# Side-chain swaps in a minibinder against a TACK group nuclease domain

The surface this binder covers is a patch of strands, neighboring loops and a short stretch of helix, where hydrophobic and aromatic side chains lie among polar and charged ones. It belongs to a Phage-Barnase-EndoU-ColicinE5/D-RelE like nuclease 3 domain-containing protein from the TACK group. All structures here, and all verdicts on whether a swap strengthens, weakens or maintains binding, are computed rather than measured.

The target, possibly one domain of the full protein: MKDLAIYNILTINGACRETDRGAMKVRFSKRVLNHIVKRHPEVEAHVHKIAETVEYPEVIIRGTRGELKALKFYPALPIGPKYLVVVYREIHEEKVIITAYFTSNLAKIRGEIIWIK

The starting design, a 69-residue minibinder: NLPDLFAKAMQKTYDALKSKALKRRLKKIMKDYKREMAATGGDDNGDIEVMIAYLKKFKGVKRANAALQ

This is the structural model for those sequences.
């Protein structure tokens, strides 16, 4: 997955520059995005929410293999109220997206909460 | 399962709180959460509604505790 597109609130550009309190770098390729949409068609109209959820999560969960899950509630979707779950890894201080999906089934979300807003 | 994970997170915060007033407030929140979550019977939408409400209440306790620091 190393062909990446950055959806950050970078004030400067994509210069891969980390500020102390600056924008968070969130990376995913067009291939990953297409894969997400193929498996989870409901995400297609909401791609901008992927970076939004990683940047402003309500809950972060660590999975058993070290993956992270950012969760954010979206009350006003056409499909009704859902959590967006964004699965990612932190690699070299960047957040690399693995997958994303909407769910209302909280019982299937597994791992350990490591952060709550 | 997220509902159980949240209950555990509130318990950890409860154990770490120093303010007796905030401990009482959080204990009531935790008790009410358990009751309301059980009342959903496992319904997905009910679980979400309860979770959202109690995440807000929990945030209030954390903010109040931070103000005491």
């Amino acid at each position: 997955m190393k062909d990446l597109a950055i959806y950050n609130i970078l004030t400067i550009n994509g210069a891969c520059r980390e500020t102390d309190r600056g924008a968070m770098k969130v990376r995913f390729s067009k291939r990953v995005l297409n894969h997400i949409v193929k498996r989870h068609p409901e995400v297609e109209a909401h791609v901008h929410k992927i970076a939004e959820t990683v940047e402003y999560p309500e809950v972060i969960i660590r999975g058993t293999r070290g993956e992270l899950k950012a969760l954010k509630f979206y009350p006003a979707l056409p499909i009704g109220p859902k959590y967006l779950v964004v699965v990612y890894r932190e690699i070299h201080e960047e957040k690399v997206i693995i997958t994303a999906y909407f769910t209302s089934n909280l019982a299937k979300i597994r791992g350990e909460i490591i952060w709550i807003k | 399962n997220l509902p159980d994970l949240f209950a555990k997170a509130m318990q950890k915060t409860y154990d770490a709180l120093k303010s007796k007033a905030l401990k009482r407030r959080l204990k009531k929140i935790m008790k009410d959460y358990k009751r309301e979550m059980a009342a959903t019977g496992g319904d997905d939408n009910g679980d979400i509604e309860v979770m959202i409400a109690y995440l807000k209440k929990f945030k209030g306790v954390k903010r109040a505790n931070a103000a005491l620091q």

The binder meets the target with its N-terminus and its first and third helices. Each trial makes one swap in the running best, which at first is the starting design.

## Trial 1: L2F

Binder L2, at the start of helix 1, rests against target L106, I109 and I113 and forms backbone hydrogen bonds with L106 and I109. With phenylalanine here, predicted affinity is lower. The variant cannot be placed reliably on the target, so it is only an inference that the ring is too bulky for this spot.

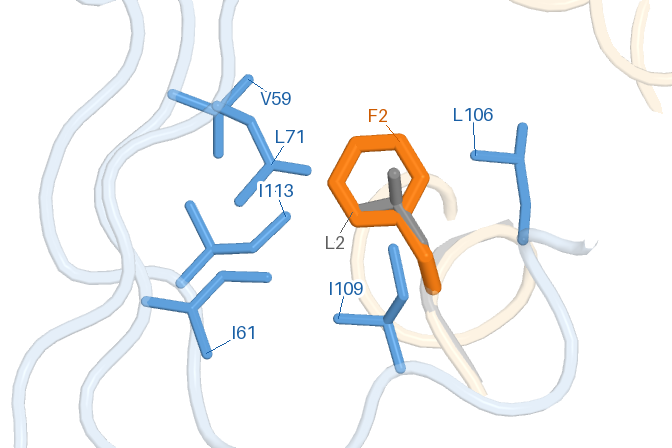
L2F near target L106, I109 and I113, with the old side chain gray, the new one orange and target residues blue. Here and below, any dashes link polar atoms that lie close in one sampled model; the text follows the consensus of the predictions, so the two can differ.

## Trial 2: K62L

In helix 3, binder K62 hydrogen-bonds to the backbone of target I116 and K117. The leucine variant scores far below the running best and has no dependable binding pose. A leucine side chain cannot donate hydrogen bonds, so the swap probably releases a tether to the end of the target chain.

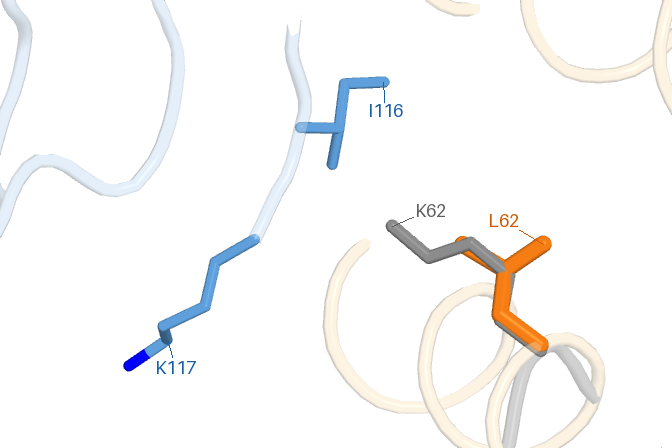
K62L beside target I116 and K117.

## Trial 3: I52R

Binder I52, also in helix 3, lies against the ring of target F73. Arginine is expected to enhance affinity greatly, and I52R joins the running best. The new side chain keeps the contact with target F73 while adding a salt bridge to E58 and a hydrogen bond to Y83. Arginine seems to suit this mixed surface because its hydrocarbon stem can cover a ring while its charged tip reaches polar partners.

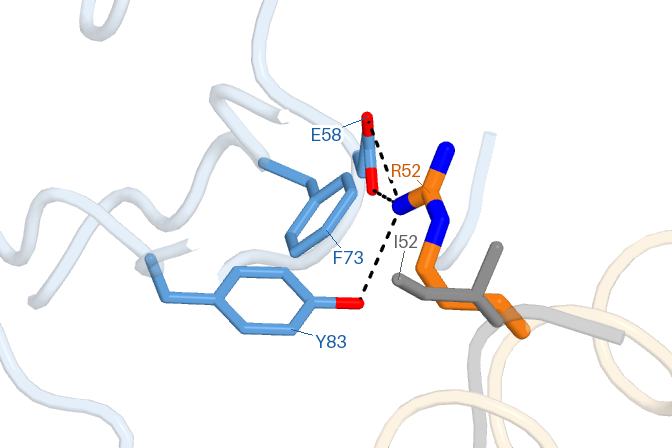
I52R with target E58, F73 and Y83.

## Trial 4: L55W

In the running best, L55 of helix 3 only grazes target Y83 and I116. Tryptophan is predicted to destabilize the complex severely. It contacts target I113, I114, W115 and I116 and hydrogen-bonds to the I116 backbone, but the binder shifts. Although some contacts form elsewhere, binder N1 and L2 lose their backbone hydrogen bonds to the target. Making room for the large ring apparently costs more than the new contacts repay.

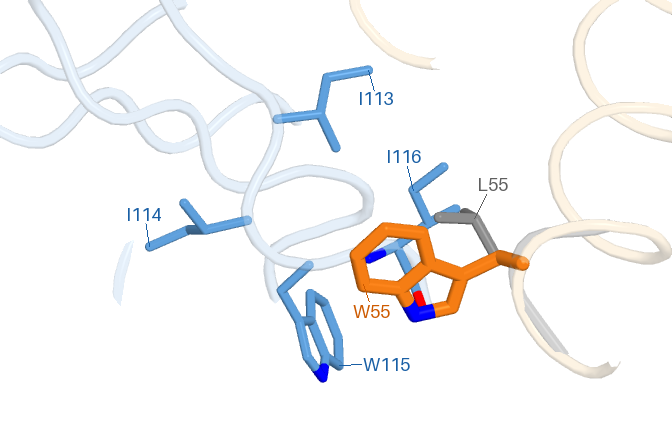
L55W alongside target I113, I114, W115 and I116.

## Trial 5: N1D

The binder's first residue, N1, touches target A107 and shares a backbone hydrogen bond with target I109. Aspartate gives a much lower predicted affinity, and the pose becomes uncertain. The two side chains are nearly the same shape, which suggests that a neutral amide suits this site better than a negative charge.

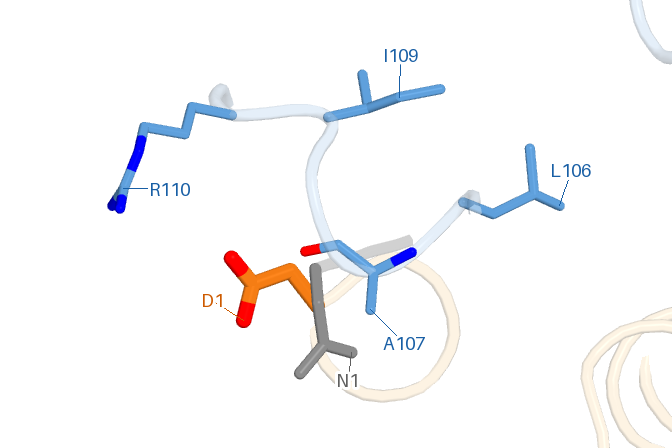
N1D near target L106, A107, I109 and R110.

## Trial 6: F58Y

Binder F58, in helix 3, leans on target I116, and tyrosine adds just a hydroxyl to its ring. The variant scores far below the running best. The ring still meets target I116, but binder R52 loses its hydrogen bond to target Y83. That loss may contribute, though the local contacts do not explain so large a drop.

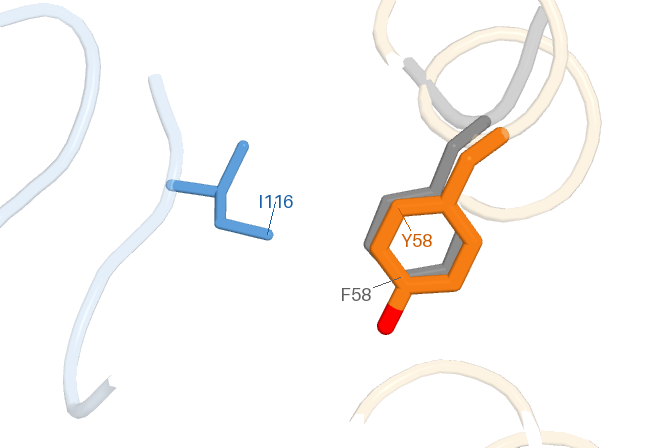
F58Y next to target I116.

## Trial 7: D44P

Early in helix 3, binder D44 hydrogen-bonds to target S104 and sits against both S104 and N105. Proline is expected to reduce affinity sharply. No trustworthy pose emerges. The likely cause is removal of the carboxylate that accepts the serine's hydrogen bond, and proline may also constrain the backbone.

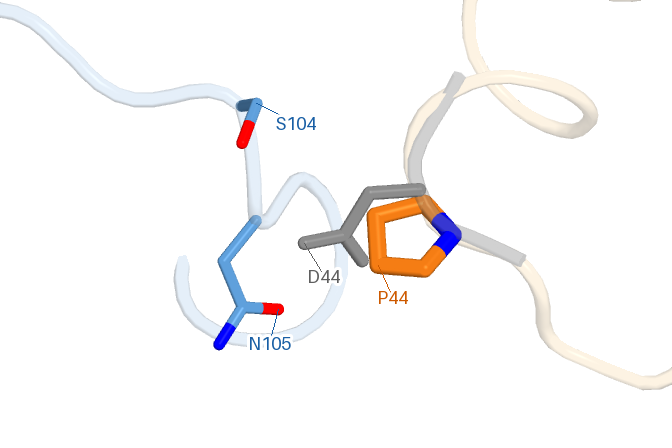
D44P with target S104 and N105.

## Trial 8: K59E

Binder K59, in helix 3, lies close to target K117, another positive charge, and glutamate reverses the charge on the binder's side. Predicted affinity is far lower, with no well-defined placement of the binder. Simple charge pairing would suggest the opposite, so this one neighbor does not account for what the position prefers.

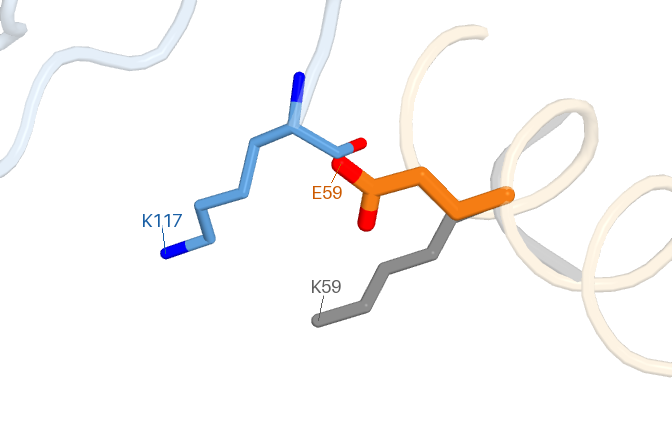
K59E beside target K117.

## Trial 9: N1F

This swap puts an aromatic ring in place of binder N1, which contacts target A107 and bonds to the backbone of target I109. It is predicted to destabilize the complex greatly, and the binding geometry is unresolved. Since aspartate also fares poorly, the position may need a small, neutral, polar side chain, even though its hydrogen bond runs through the backbone.

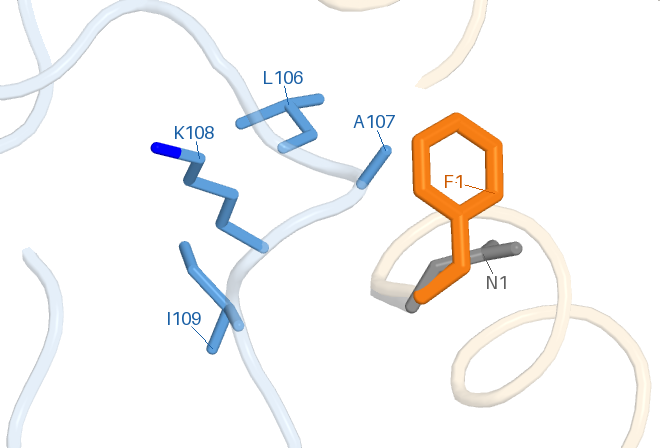
N1F near target L106, A107, K108 and I109.

## Trial 10: D44N

Asparagine keeps the shape of binder D44, the partner of target S104 and N105, but removes its charge. The design scores far below the running best and lacks a reliable pose. Asparagine can still form hydrogen bonds, so this result and the proline one together point to a need for the carboxylate itself.

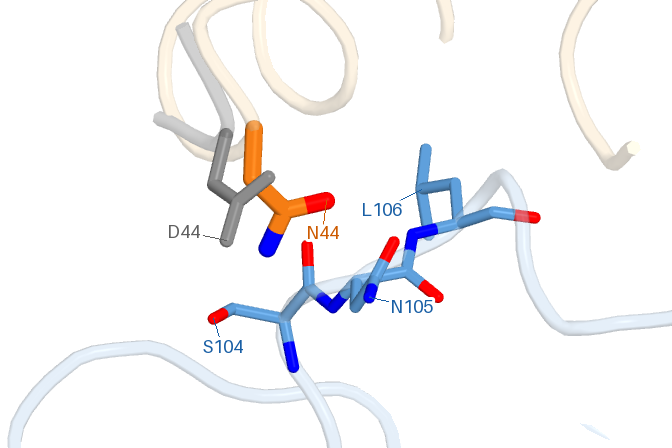
D44N with target S104, N105 and L106.

## Trial 11: F58T

Here small, branched threonine replaces the ring that binder F58 lays against target I116. Predicted affinity is much lower, and the pose is too uncertain to read contacts from. Threonine probably offers too little hydrophobic surface. Taken with tyrosine, it suggests a preference for a large side chain with no polar group.

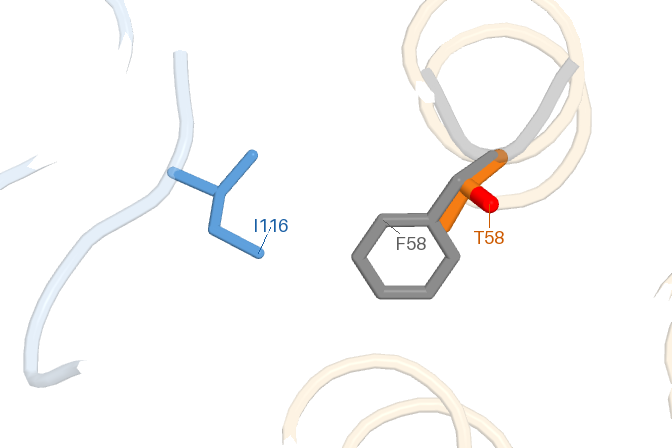
F58T next to target I116.

## Trial 12: R52M

Binder R52 pairs with target E58, hydrogen-bonds to Y83 and covers F73. Swapping it for methionine is expected to reduce affinity by a wide margin. Only the contact with target F73 survives, just as with the original isoleucine. A long, flexible chain is apparently not enough, which supports crediting arginine's polar tip.

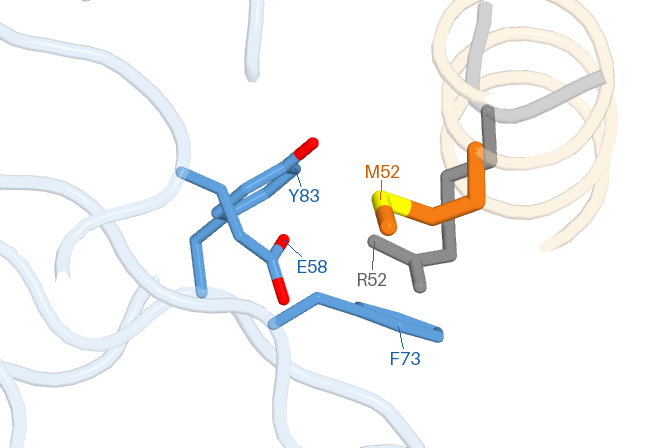
R52M with target E58, F73 and Y83.

## Trial 13: K59R

Arginine preserves the positive charge that binder K59 holds near target K117. The variant scores above the running best, so K59R is carried forward with I52R. The like charges remain close, and no new contact explains the gain. Glutamate's result fits a preference for positive charge here, and arginine may help further through its more diffuse charge or its tendency to form helices.

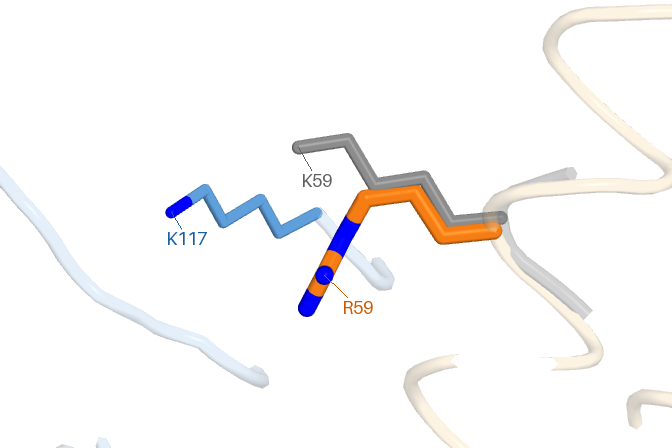
K59R beside target K117.

## Trial 14: A53K

Binder A53 sits in helix 3 without any lasting contact with the target. Lysine leaves predicted affinity about the same, and the swap is not kept. It finds no steady partner either, so the extra length and charge presumably end up in solvent.

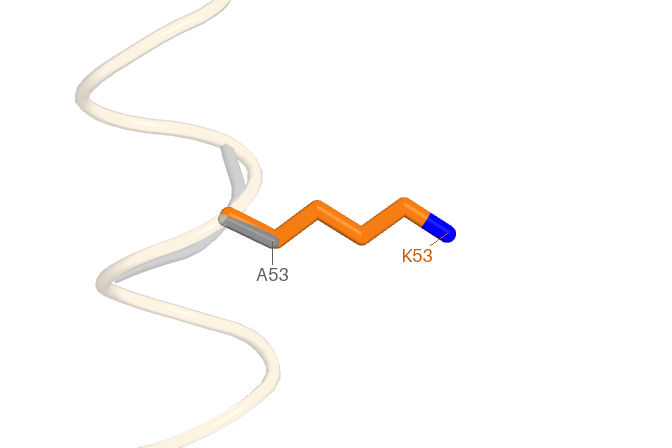
A53K on the binder, with no target residue near enough to draw.

## Trial 15: M51G

Binder M51, in helix 3, rests on target L106, and glycine removes its side chain altogether. The swap is predicted to destabilize the complex strongly. Position 51 no longer holds on to the target, although binder L5 picks up a contact with target R110. Lost hydrophobic packing is the likely cost, perhaps compounded by glycine loosening the helix.

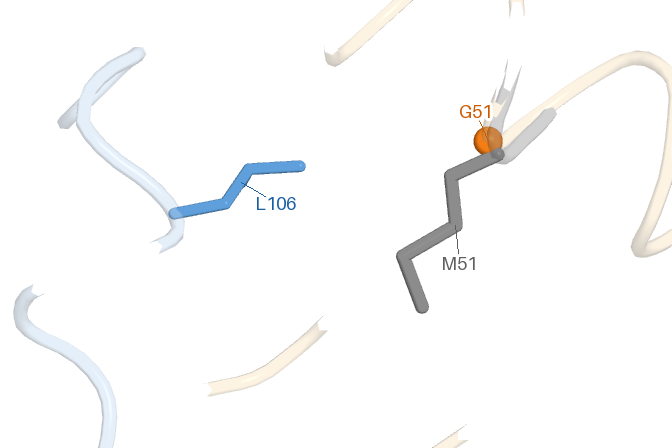
M51G near target L106.

## Trial 16: M51F

Phenylalanine puts a rigid ring where flexible binder M51 meets target L106. Predicted affinity is higher, and M51F joins I52R and K59R in the running best. The ring keeps target L106 and also reaches Y83. Over in helix 1, binder L5 gains a contact with target R110, and binder A9 with target I113. In light of the glycine result, filling this space with hydrophobic bulk seems to seat the binder more snugly.

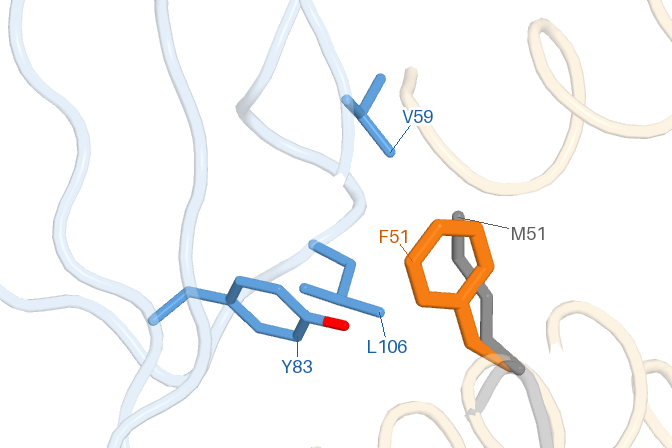
M51F among target V59, Y83 and L106.

## Trial 17: L5A

Binder L5 now lies across target R110, G111 and I113. Trimmed to alanine, the design scores about level with the running best, which retains leucine. Alanine touches only target I113, while binder L2 gains a contact with target I61 and binder L55 with target I116. These small adjustments may offset the loss, or the leucine may contribute little to begin with.

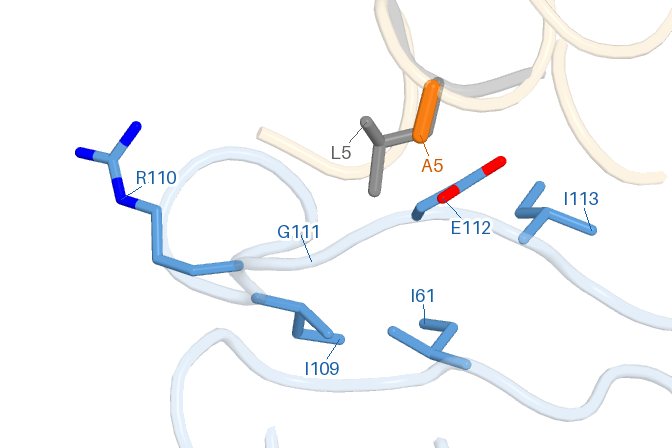
L5A with target residues including R110, G111 and I113.

## Trial 18: I48Y

Binder I48, in helix 3, nestles among target F73, S104 and L106. Tyrosine is expected to reduce affinity greatly. It touches the same residues, and binder L2 gains a contact with target I61, but binder D44 loses its hydrogen bond to target S104. The larger ring plausibly crowds that serine, disturbing an interaction that the swaps at position 44 also suggest is important.

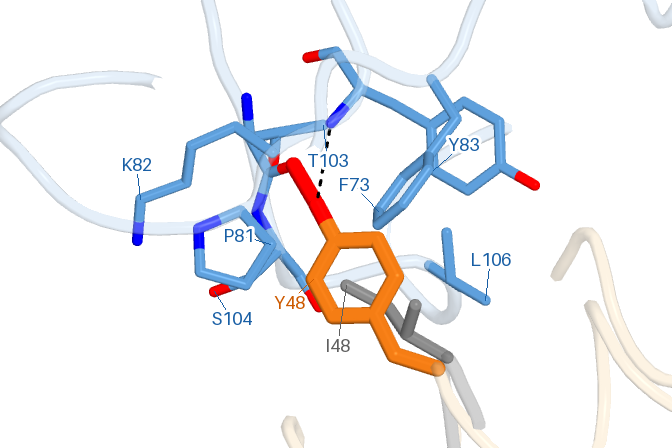
I48Y with target residues including F73, Y83, S104 and L106.

## Trial 19: D47T

Binder D47, in helix 3, makes only glancing contact with target L106. With threonine, predicted affinity is essentially unchanged, and the running best keeps aspartate. Threonine settles against target L106, and binder I48 gains a contact with target Y83. This added packing seems too marginal to matter.

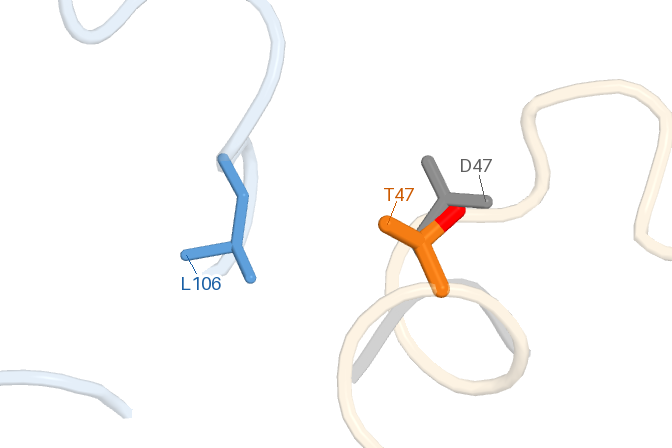
D47T next to target L106.

## The best design: I52R+K59R+M51F

The overall best carries I52R+K59R+M51F, all in helix 3. It scores far above the starting design, and its interface is predicted with confidence.

Its sequence: NLPDLFAKAMQKTYDALKSKALKRRLKKIMKDYKREMAATGGDDNGDIEVFRAYLKKFRGVKRANAALQ

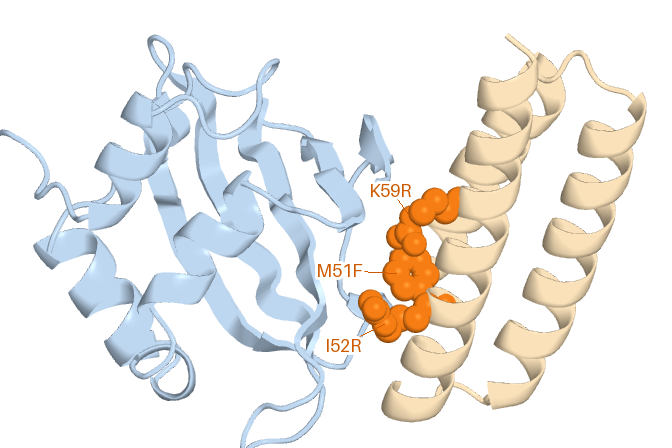
The whole final complex, with the target pale blue, the binder pale orange and the side chains that differ from the start as orange spheres.

## What this target wants from a binder

The predictions favor closely fitted hydrophobic side chains over target F73, L106, I113 and I116. On the binder, that means leucine at position 2, isoleucine at 48 and phenylalanine at 51 and 58. Added bulk is favored at 51, but the larger aromatics tried at 2, 48 and 55 all lower predicted affinity, as do glycine at 51 and tyrosine or threonine at 58.

Around that core, the predictions favor specific polar groups. Binder position 52 does best with arginine, which engages target E58, F73 and Y83 together and brings the largest computed gain. Position 44 prefers aspartate facing target S104, and position 62 a lysine that can reach the backbone of target I116 and K117. Asparagine at binder position 1 and arginine at 59 are also preferred, for less clear reasons, while positions 5, 47 and 53 tolerate the swaps tried.

The predictions argue against stripping those polar groups, reversing the charge at binder position 59 on the strength of one neighbor, and adding packing at the expense of existing hydrogen bonds.